A tryptophan with a leucine directly after it in the sequence is the most distinctive feature of this site. The pair offers a broad greasy patch, but acidic and basic side chains crowd around it, so a binder has to handle both oil and charge. The target is a bacterial DUF309 domain-containing protein, and the binder is a 67-residue minibinder.

Target sequence: MREDTEHLEVAYREGLRLFNAGHYWHAHEQWEYCWLRVEGEAATFYKAIIQTAAALVKWQQGNRRGLALNWAKSRQRLLSLPRHYQGLDLVKLRQAMDALDDGASEAPPVLMVVQ

Starting binder: MTEEEKEIAKAFKRFVAMHLRNIRTLAKFLSETKDERKKAVYLEKIQYYLNEIERAVENKGDPDKRG

A model of the two together, with the target as the first chain:
């Protein structure tokens, strides 16, 4: 139990590091590890950030349709969660992704863990 | 094969390989638990990955198909 929790935390934080470095496919893989091992609200959270990473892979490829389709799925899942989850501000995440999807910004989100 | 076709094939292989690895992990979890509720959750996740692979196979190499 405790050891599994430590492995989950390591994968979660490594995914954050990879995501913030623009390595969205690899962040996606770290968070899939987490998603396999969680249920309920945590599973919704991980699927949402996995789908956000998938959207950003499409965005890096210049595939705006792929960005929009993947973000729409993630956005719905994020709306079902509290504003703050596992140290992330999910409203700020949605705002940054909406701006990217709209074309109002070319700055992808940065995921900062806050207390 | 064009460079675009090579990149599509590479992405497809990576996608399928990742999904297969996750299915194997879920099968291991399924075999290890005696909790019937968890068994149902693991089976549902396996079905999710199988469906994603099937969709990817149906869309492989067709530029008009959705990504």
């Amino acid at each position: 139990m405790r050891e599994d929790t430590e492995h989950l935390e390591v994968a979660y934080r490594e995914g954050l590091r990879l995501f913030n470095a623009g390595h969205y496919w690899h962040a996606h893989e770290q968070w899939e590890y987490c998603w396999l091992r969680v249920e309920g609200e945590a599973a919704t959270f991980y699927k949402a950030i996995i789908q956000t990473a998938a959207a950003l892979v499409k965005w890096q490829q210049g595939n705006r349709r792929g960005l929009a389709l993947n973000w729409a799925k993630s956005r719905q899942r994020l709306l079902s969660l509290p504003r703050h989850y596992q140290g992330l501000d999910l409203v700020k995440l949605r705002q940054a992704m909406d701006a990217l999807d709209d074309g109002a910004s070319e700055a992808p989100p940065v995921l900062m863990v806050v207390q | 094969m064009t460079e675009e076709e090579k990149e599509i094939a590479k992405a497809f292989k990576r996608f399928v390989a990742m999904h297969l690895r996750n299915i194997r992990t879920l099968a291991k979890f399924l075999s290890e638990t005696k909790d019937e509720r968890k068994k149902a959750v693991y089976l549902e996740k396996i079905q999710y990955y199988l469906n994603e692979i099937e969709r990817a196979v149906e869309n492989k190499g067709d530029p008009d198909k959705r990504g």

The pair is the target's W35 and L36. The binder's first helix lays N22, T25, L26 and F29 against L36, while R14 and M18 meet the target's W25 and R21 forms a salt bridge with its E29. From the second helix, K45, Y48 and Y49 reach W35. Structures and binding changes alike are predicted here, not measured. Each step alters the working design, the best so far; a variant replaces it only by scoring better.

The first step is T25V+Y49Q. The binder's T25 packs against the target's L36, and Y49 covers E32, W35 and L36 while hydrogen bonding to E32. The pair is inferior by the score. V25 still meets L36, but Q49 only grazes W35 and its bond to E32 is gone. Losing an aromatic ring beside W35 probably matters, though the two swaps are not separated.

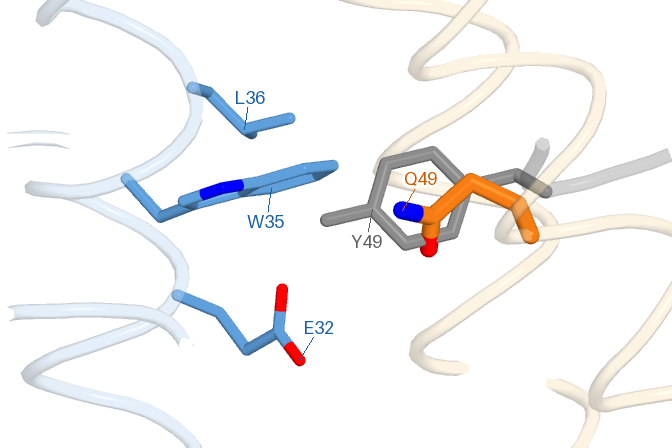
Close-up of Y49Q near the target's E32, W35 and L36, with the old side chain gray, the new one orange and the target's residues blue. Here and below, any dashes link polar atoms that lie close in one sampled model; some don't hold up in repeat predictions, and the text doesn't count them.

Next comes N22S+G67A. N22 packs on the target's L36 from the first helix; G67, at the binder's C-terminal end, makes only slight contact with K58. The double variant is expected to reduce affinity by a large margin. S22 still touches L36, A67 finds nothing lasting, and the neighboring D64 even gains a salt bridge with K58. The contacts therefore don't explain the size of the loss.

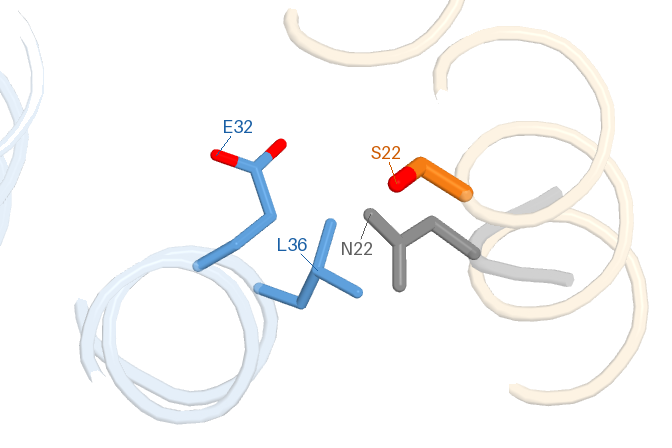
Close-up of N22S near the target's E32 and L36.

The third step joins R14L+R37K+K45V. R14 packs on the target's W25, R37 has no lasting partner, and K45 lies along W35 while its side chain hydrogen bonds to the backbone of W35 and V38. This is a far poorer predicted binder, with no dependable placement on the target. Valine cannot supply the polar bonds lysine makes, a likely part of the problem, but the three swaps share the blame.

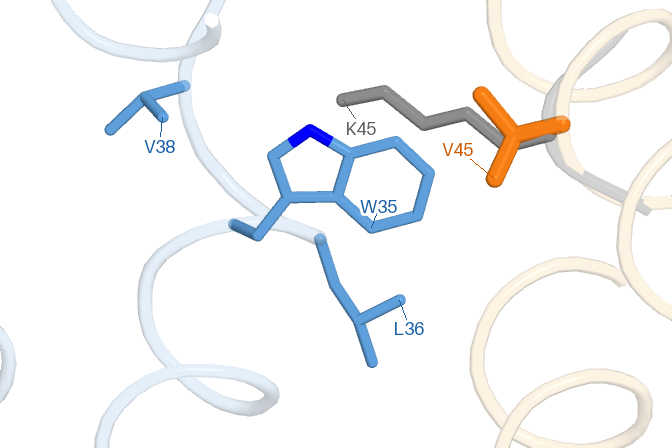
Close-up of K45V, laid onto the earlier design's pose, near the target's W35, L36 and V38.

R21Y+N22A+R66E follows. R21 holds the target's E29 in a salt bridge, N22 rests on L36, and R66 in the tail has no steady contact. A large predicted loss results, and the model is unsure how the variant docks. Tyrosine has no positive charge to offer E29, which may contribute, though no single swap can be singled out.

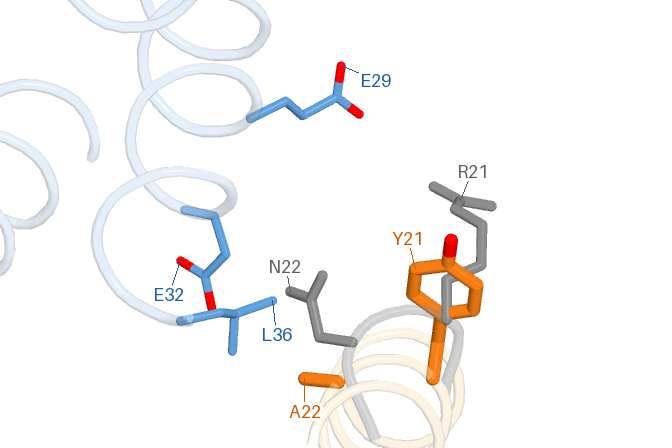
Close-up of N22A and R21Y near the target's E29, E32 and L36.

Now M18W+F29G+Y48Q. M18 sits against the target's W25 and H28, F29 against L36 and R37, and Y48 against W35 with a hydrogen bond to K47. The trio is expected to hurt badly, and its docking can't be modelled with confidence. It adds one large ring but removes two, so lost aromatic cover is a plausible cause, not an isolated one.

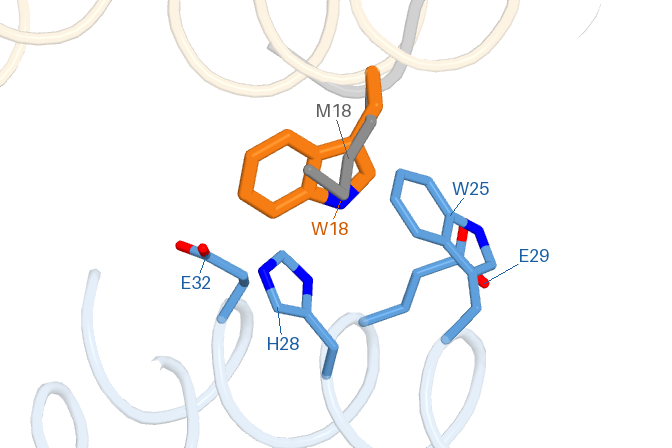
Close-up of M18W, laid onto the earlier design's pose, near the target's W25, H28, E29 and E32.

N22S is then tried alone, with N22 still packing on the target's L36. It is inferior by the score, though less severely than when G67A came along. S22 keeps touching L36, yet Y48 and Y49 both stop packing on W35, even as Y49 gains a hydrogen bond to that residue. The smaller side chain may fill the helix face less well.

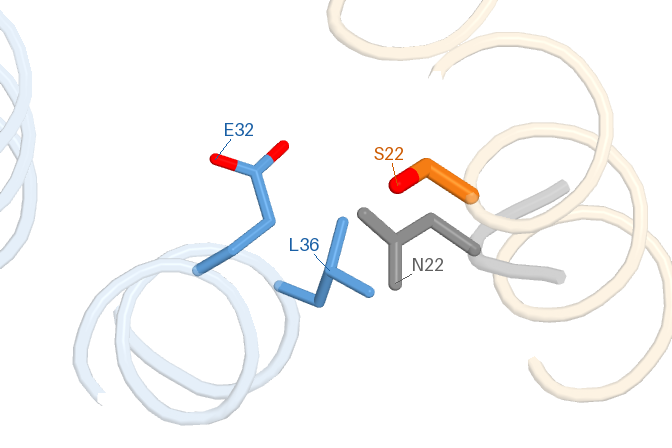
Close-up of N22S, as a single swap, near the target's E32 and L36.

G67Q is the next swap, at the tail position that only brushes the target's K58. It is a better predicted binder, and Q67 enters the working design. The new glutamine itself has no steady contact; instead Y48 now packs on K47, and D64 forms a salt bridge with K58. Similar changes accompanied the losing N22S+G67A, so they can't fully account for the gain.

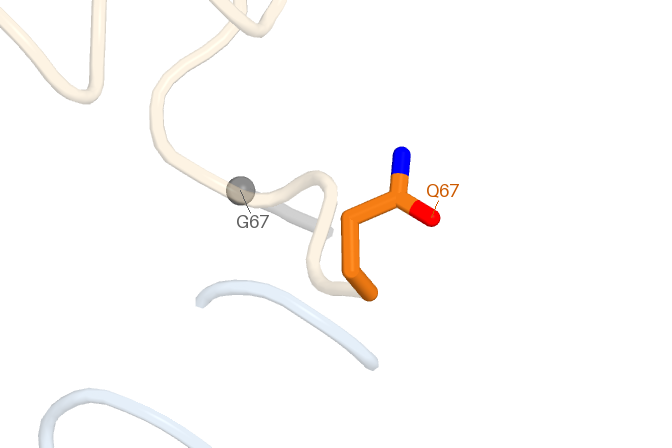
Close-up of G67Q, with the old binder laid onto the new pose and no target residue close enough to be drawn.

T25D is a single swap in the first helix, where T25 packs on the target's L36. It is expected to reduce affinity sharply, and no reliable pose emerges. The likely reason is simple: a negative charge is a poor companion for a greasy leucine.

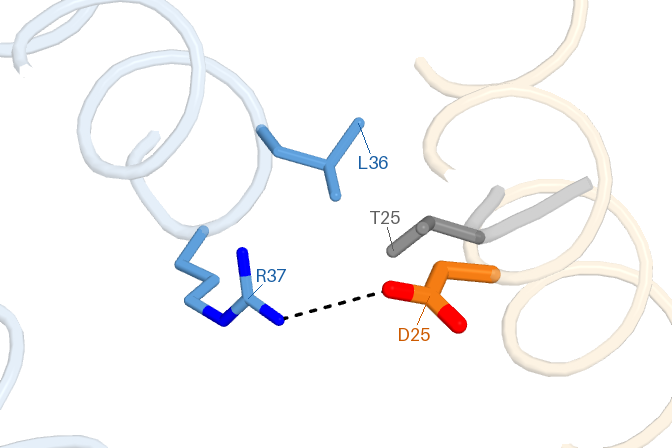
Close-up of T25D near the target's L36 and R37.

The following step is M18S+V41I+K65N. M18 packs on the target's W25 and H28, V41 in the second helix lightly touches E39, and K65 in the tail has no steady contact. Together they give a predicted gain, and all three are carried forward. S18 trades greasy contact for a hydrogen bond to E29, I41 packs on E39, and N22 gains a hydrogen bond to E32. The small polar serine may suit this acidic stretch, but the credit belongs to the set.

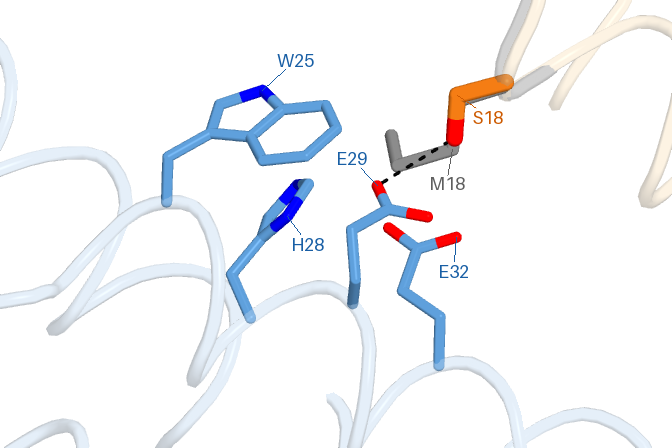
Close-up of M18S near the target's W25, H28, E29 and E32.

S18K+N22F+D62Q starts from that design. S18 bonds to the target's E29, N22 bonds to E32 and packs on L36, and D62 in the tail forms a salt bridge with K58. The result is far inferior by the score, and the interface is no longer modelled confidently. Glutamine can't keep D62's salt bridge, and phenylalanine can't keep N22's hydrogen bond; either loss may contribute.

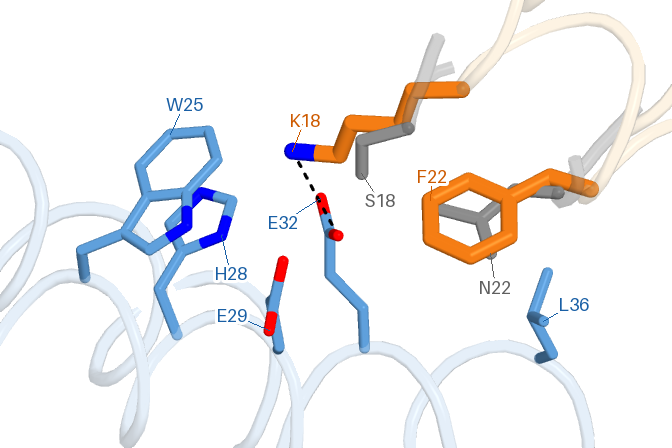
Close-up of N22F and S18K near the target's W25, H28, E29, E32 and L36.

S18H+K45Y tests two sites: S18, bonded to the target's E29, and K45, which packs on W35 and bonds to the backbone of W35 and V38. It is a much poorer predicted binder, without a trustworthy pose. Tyrosine brings a ring but no positive charge, and histidine is far bulkier than serine. Which swap does more damage is unknown.

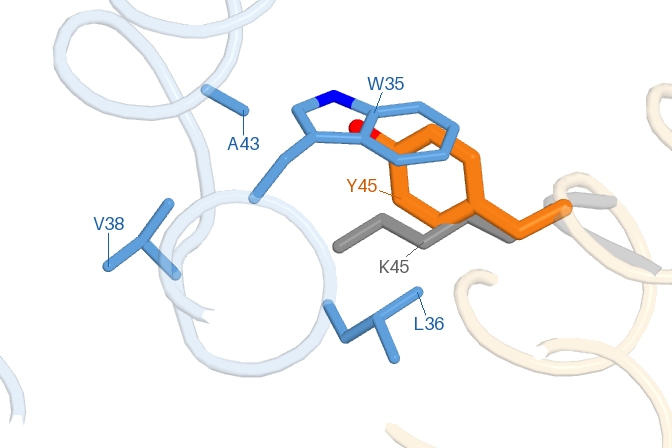
Close-up of K45Y, laid onto the earlier design's pose, near the target's W35, L36, V38 and A43.

With S18Y+N22R+L26V, three first-helix positions change at once: S18 at the target's E29, N22 at E32 and L36, and L26 at L36. A large predicted loss follows, and the docking becomes uncertain. Two much larger side chains arrive together, so crowding is a reasonable guess, but nothing isolates it.

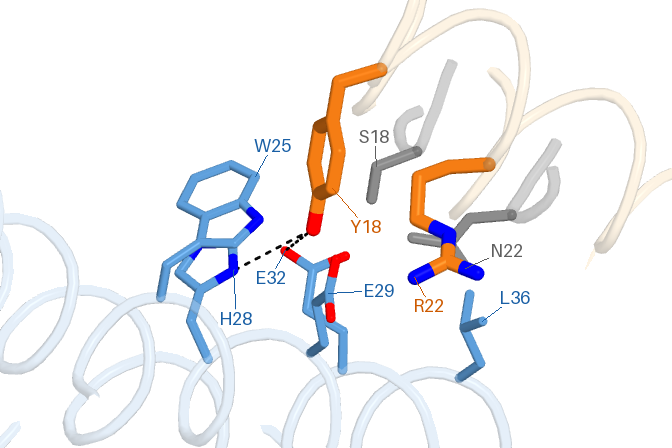
Close-up of S18Y and N22R near the target's W25, H28, E29, E32 and L36.

N22V stands alone. N22 hydrogen bonds to the target's E32 and packs on L36. The swap is expected to hurt a great deal, again with no pose to rely on. Valine can touch leucine but cannot hydrogen bond through its side chain, so the position seems to need polarity as well as contact.

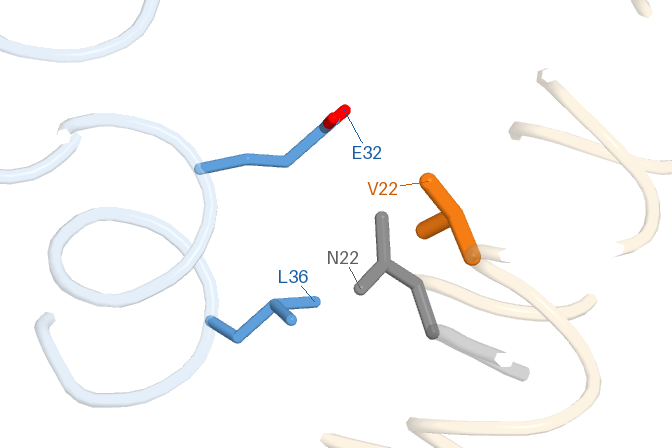
Close-up of N22V near the target's E32 and L36.

A11D+P63T pairs an early first-helix position with one in the tail, neither of which has steady target contact. It is superior by the score, and both swaps join the working design. D11 forms a salt bridge with the target's K58 and a hydrogen bond to Q61, while T63 also hydrogen bonds to K58. Placing a negative charge and a polar group near a lysine is a likely reason, though their shares are unknown.

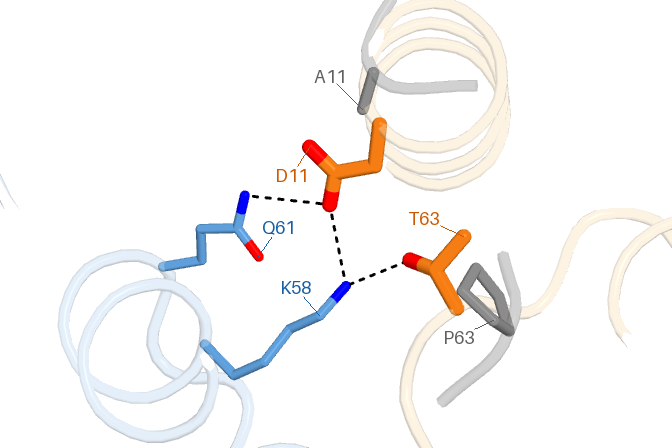
Close-up of A11D and P63T near the target's K58 and Q61.

R14P+S18M+R66L comes next. R14 packs on the target's W25 and S18 bonds to E29. R66 now forms a salt bridge with E32, hydrogen bonds to H28 and packs on A54, while its backbone bonds to Q51. The trio is expected to reduce affinity. P14 still meets W25 and M18 packs on H28, but L66 makes only faint contact with N70 and K73. Losing R66's charge is one probable cost among the three swaps.

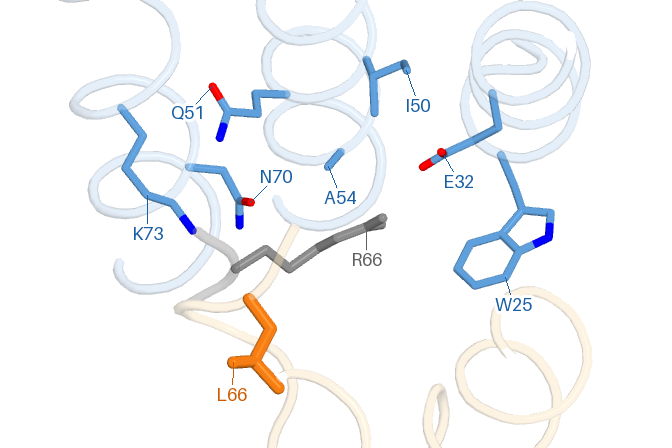
Close-up of R66L near the target's W25, E32, I50, Q51, A54, N70 and K73.

R14V+D62Y then changes R14, which packs on the target's W25, and D62, which forms a salt bridge with R65. This is a far worse predicted binder. V14 keeps its contact with W25, whereas Y62 finds no steady partner, and S18 loses its bond to E29. The missing negative charge opposite R65 may explain part of the drop.

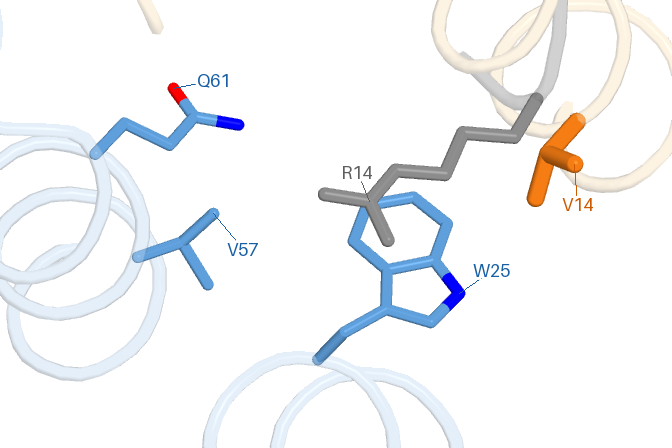
Close-up of R14V near the target's W25, V57 and Q61.

R14Q+K45F returns to W25's neighbor R14 and to K45, with its packing on the target's W35 and its bonds to the backbone of W35 and V38. The pair brings a large predicted loss and leaves the binding pose unresolved. Phenylalanine could still offer W35 a greasy surface, but not lysine's polar bonds, which may be what is missed.

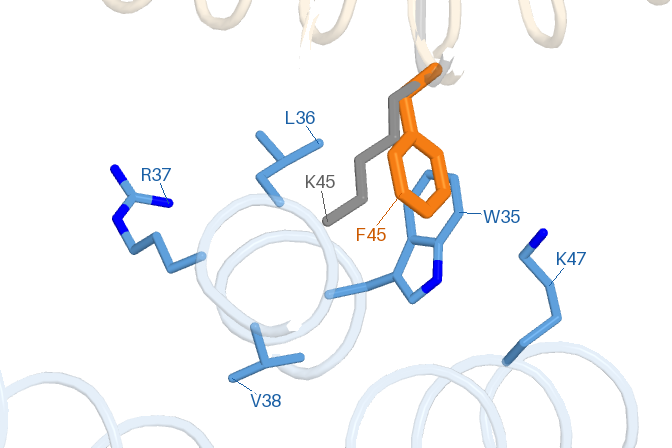
Close-up of K45F, laid onto the earlier design's pose, near the target's W35, L36, R37, V38 and K47.

S18F+T25A+Q67D alters S18 at the target's E29, T25 at L36, and Q67, which now packs on K73 while its backbone bonds to R77. The combination is inferior by the score. F18 gains broad contact with W25, H28, E29 and E32, but A25 barely reaches L36, D67 touches its surroundings only lightly, and R66 loses its salt bridge with E32. More contact at one position evidently doesn't make up for the whole set of changes.

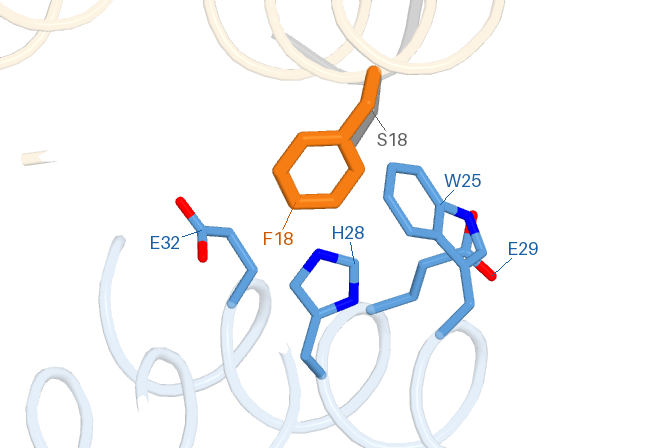
Close-up of S18F near the target's W25, H28, E29 and E32.

The best design is therefore the one carrying G67Q, M18S, V41I, K65N, A11D and P63T, and it is far superior to the starting binder by the score.

Final binder: MTEEEKEIAKDFKRFVASHLRNIRTLAKFLSETKDERKKAIYLEKIQYYLNEIERAVENKGDTDNRQ

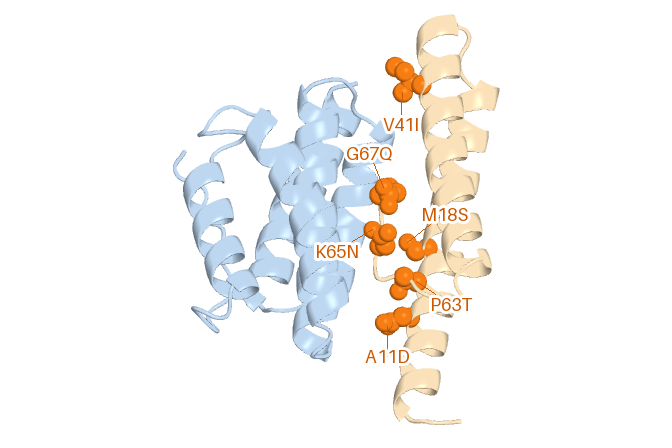
The whole final complex, with the target pale blue, the binder pale orange, and the side chains that differ from the start shown as orange spheres.

What the predictions favor is a binder that treats W35 and L36 as the greasy center and meets the charges around them with matching partners. At L36, keep L26 and F29 in place and T25 uncharged: T25D fails alone, while T25V and T25A lose only in company. At N22, favor asparagine, which pairs contact with L36 and a hydrogen bond to E32; serine and valine each lose alone, and alanine, phenylalanine and arginine lose in combinations.

Around W35, the predictions favor Y48, Y49 and a lysine at 45. Valine, tyrosine and phenylalanine at 45 all appear in heavily losing sets, though never alone. Near W25 and E29, they favor R14, R21 and a small polar serine at 18. Larger residues at 18 lose whenever they appear, always with other swaps, and serine's own gain came in a set.

Toward K58 and R65, acids at 11, 62 and 64 suit the positive charge, and T63 adds a polar contact. R66 is best left as arginine to face E32, and Q67 has the clearest support of the kept swaps because it gained alone. The main things to avoid are a negative charge against L36, greasy replacements where a polar bond is already in place, and bulk at 18 added for contact alone.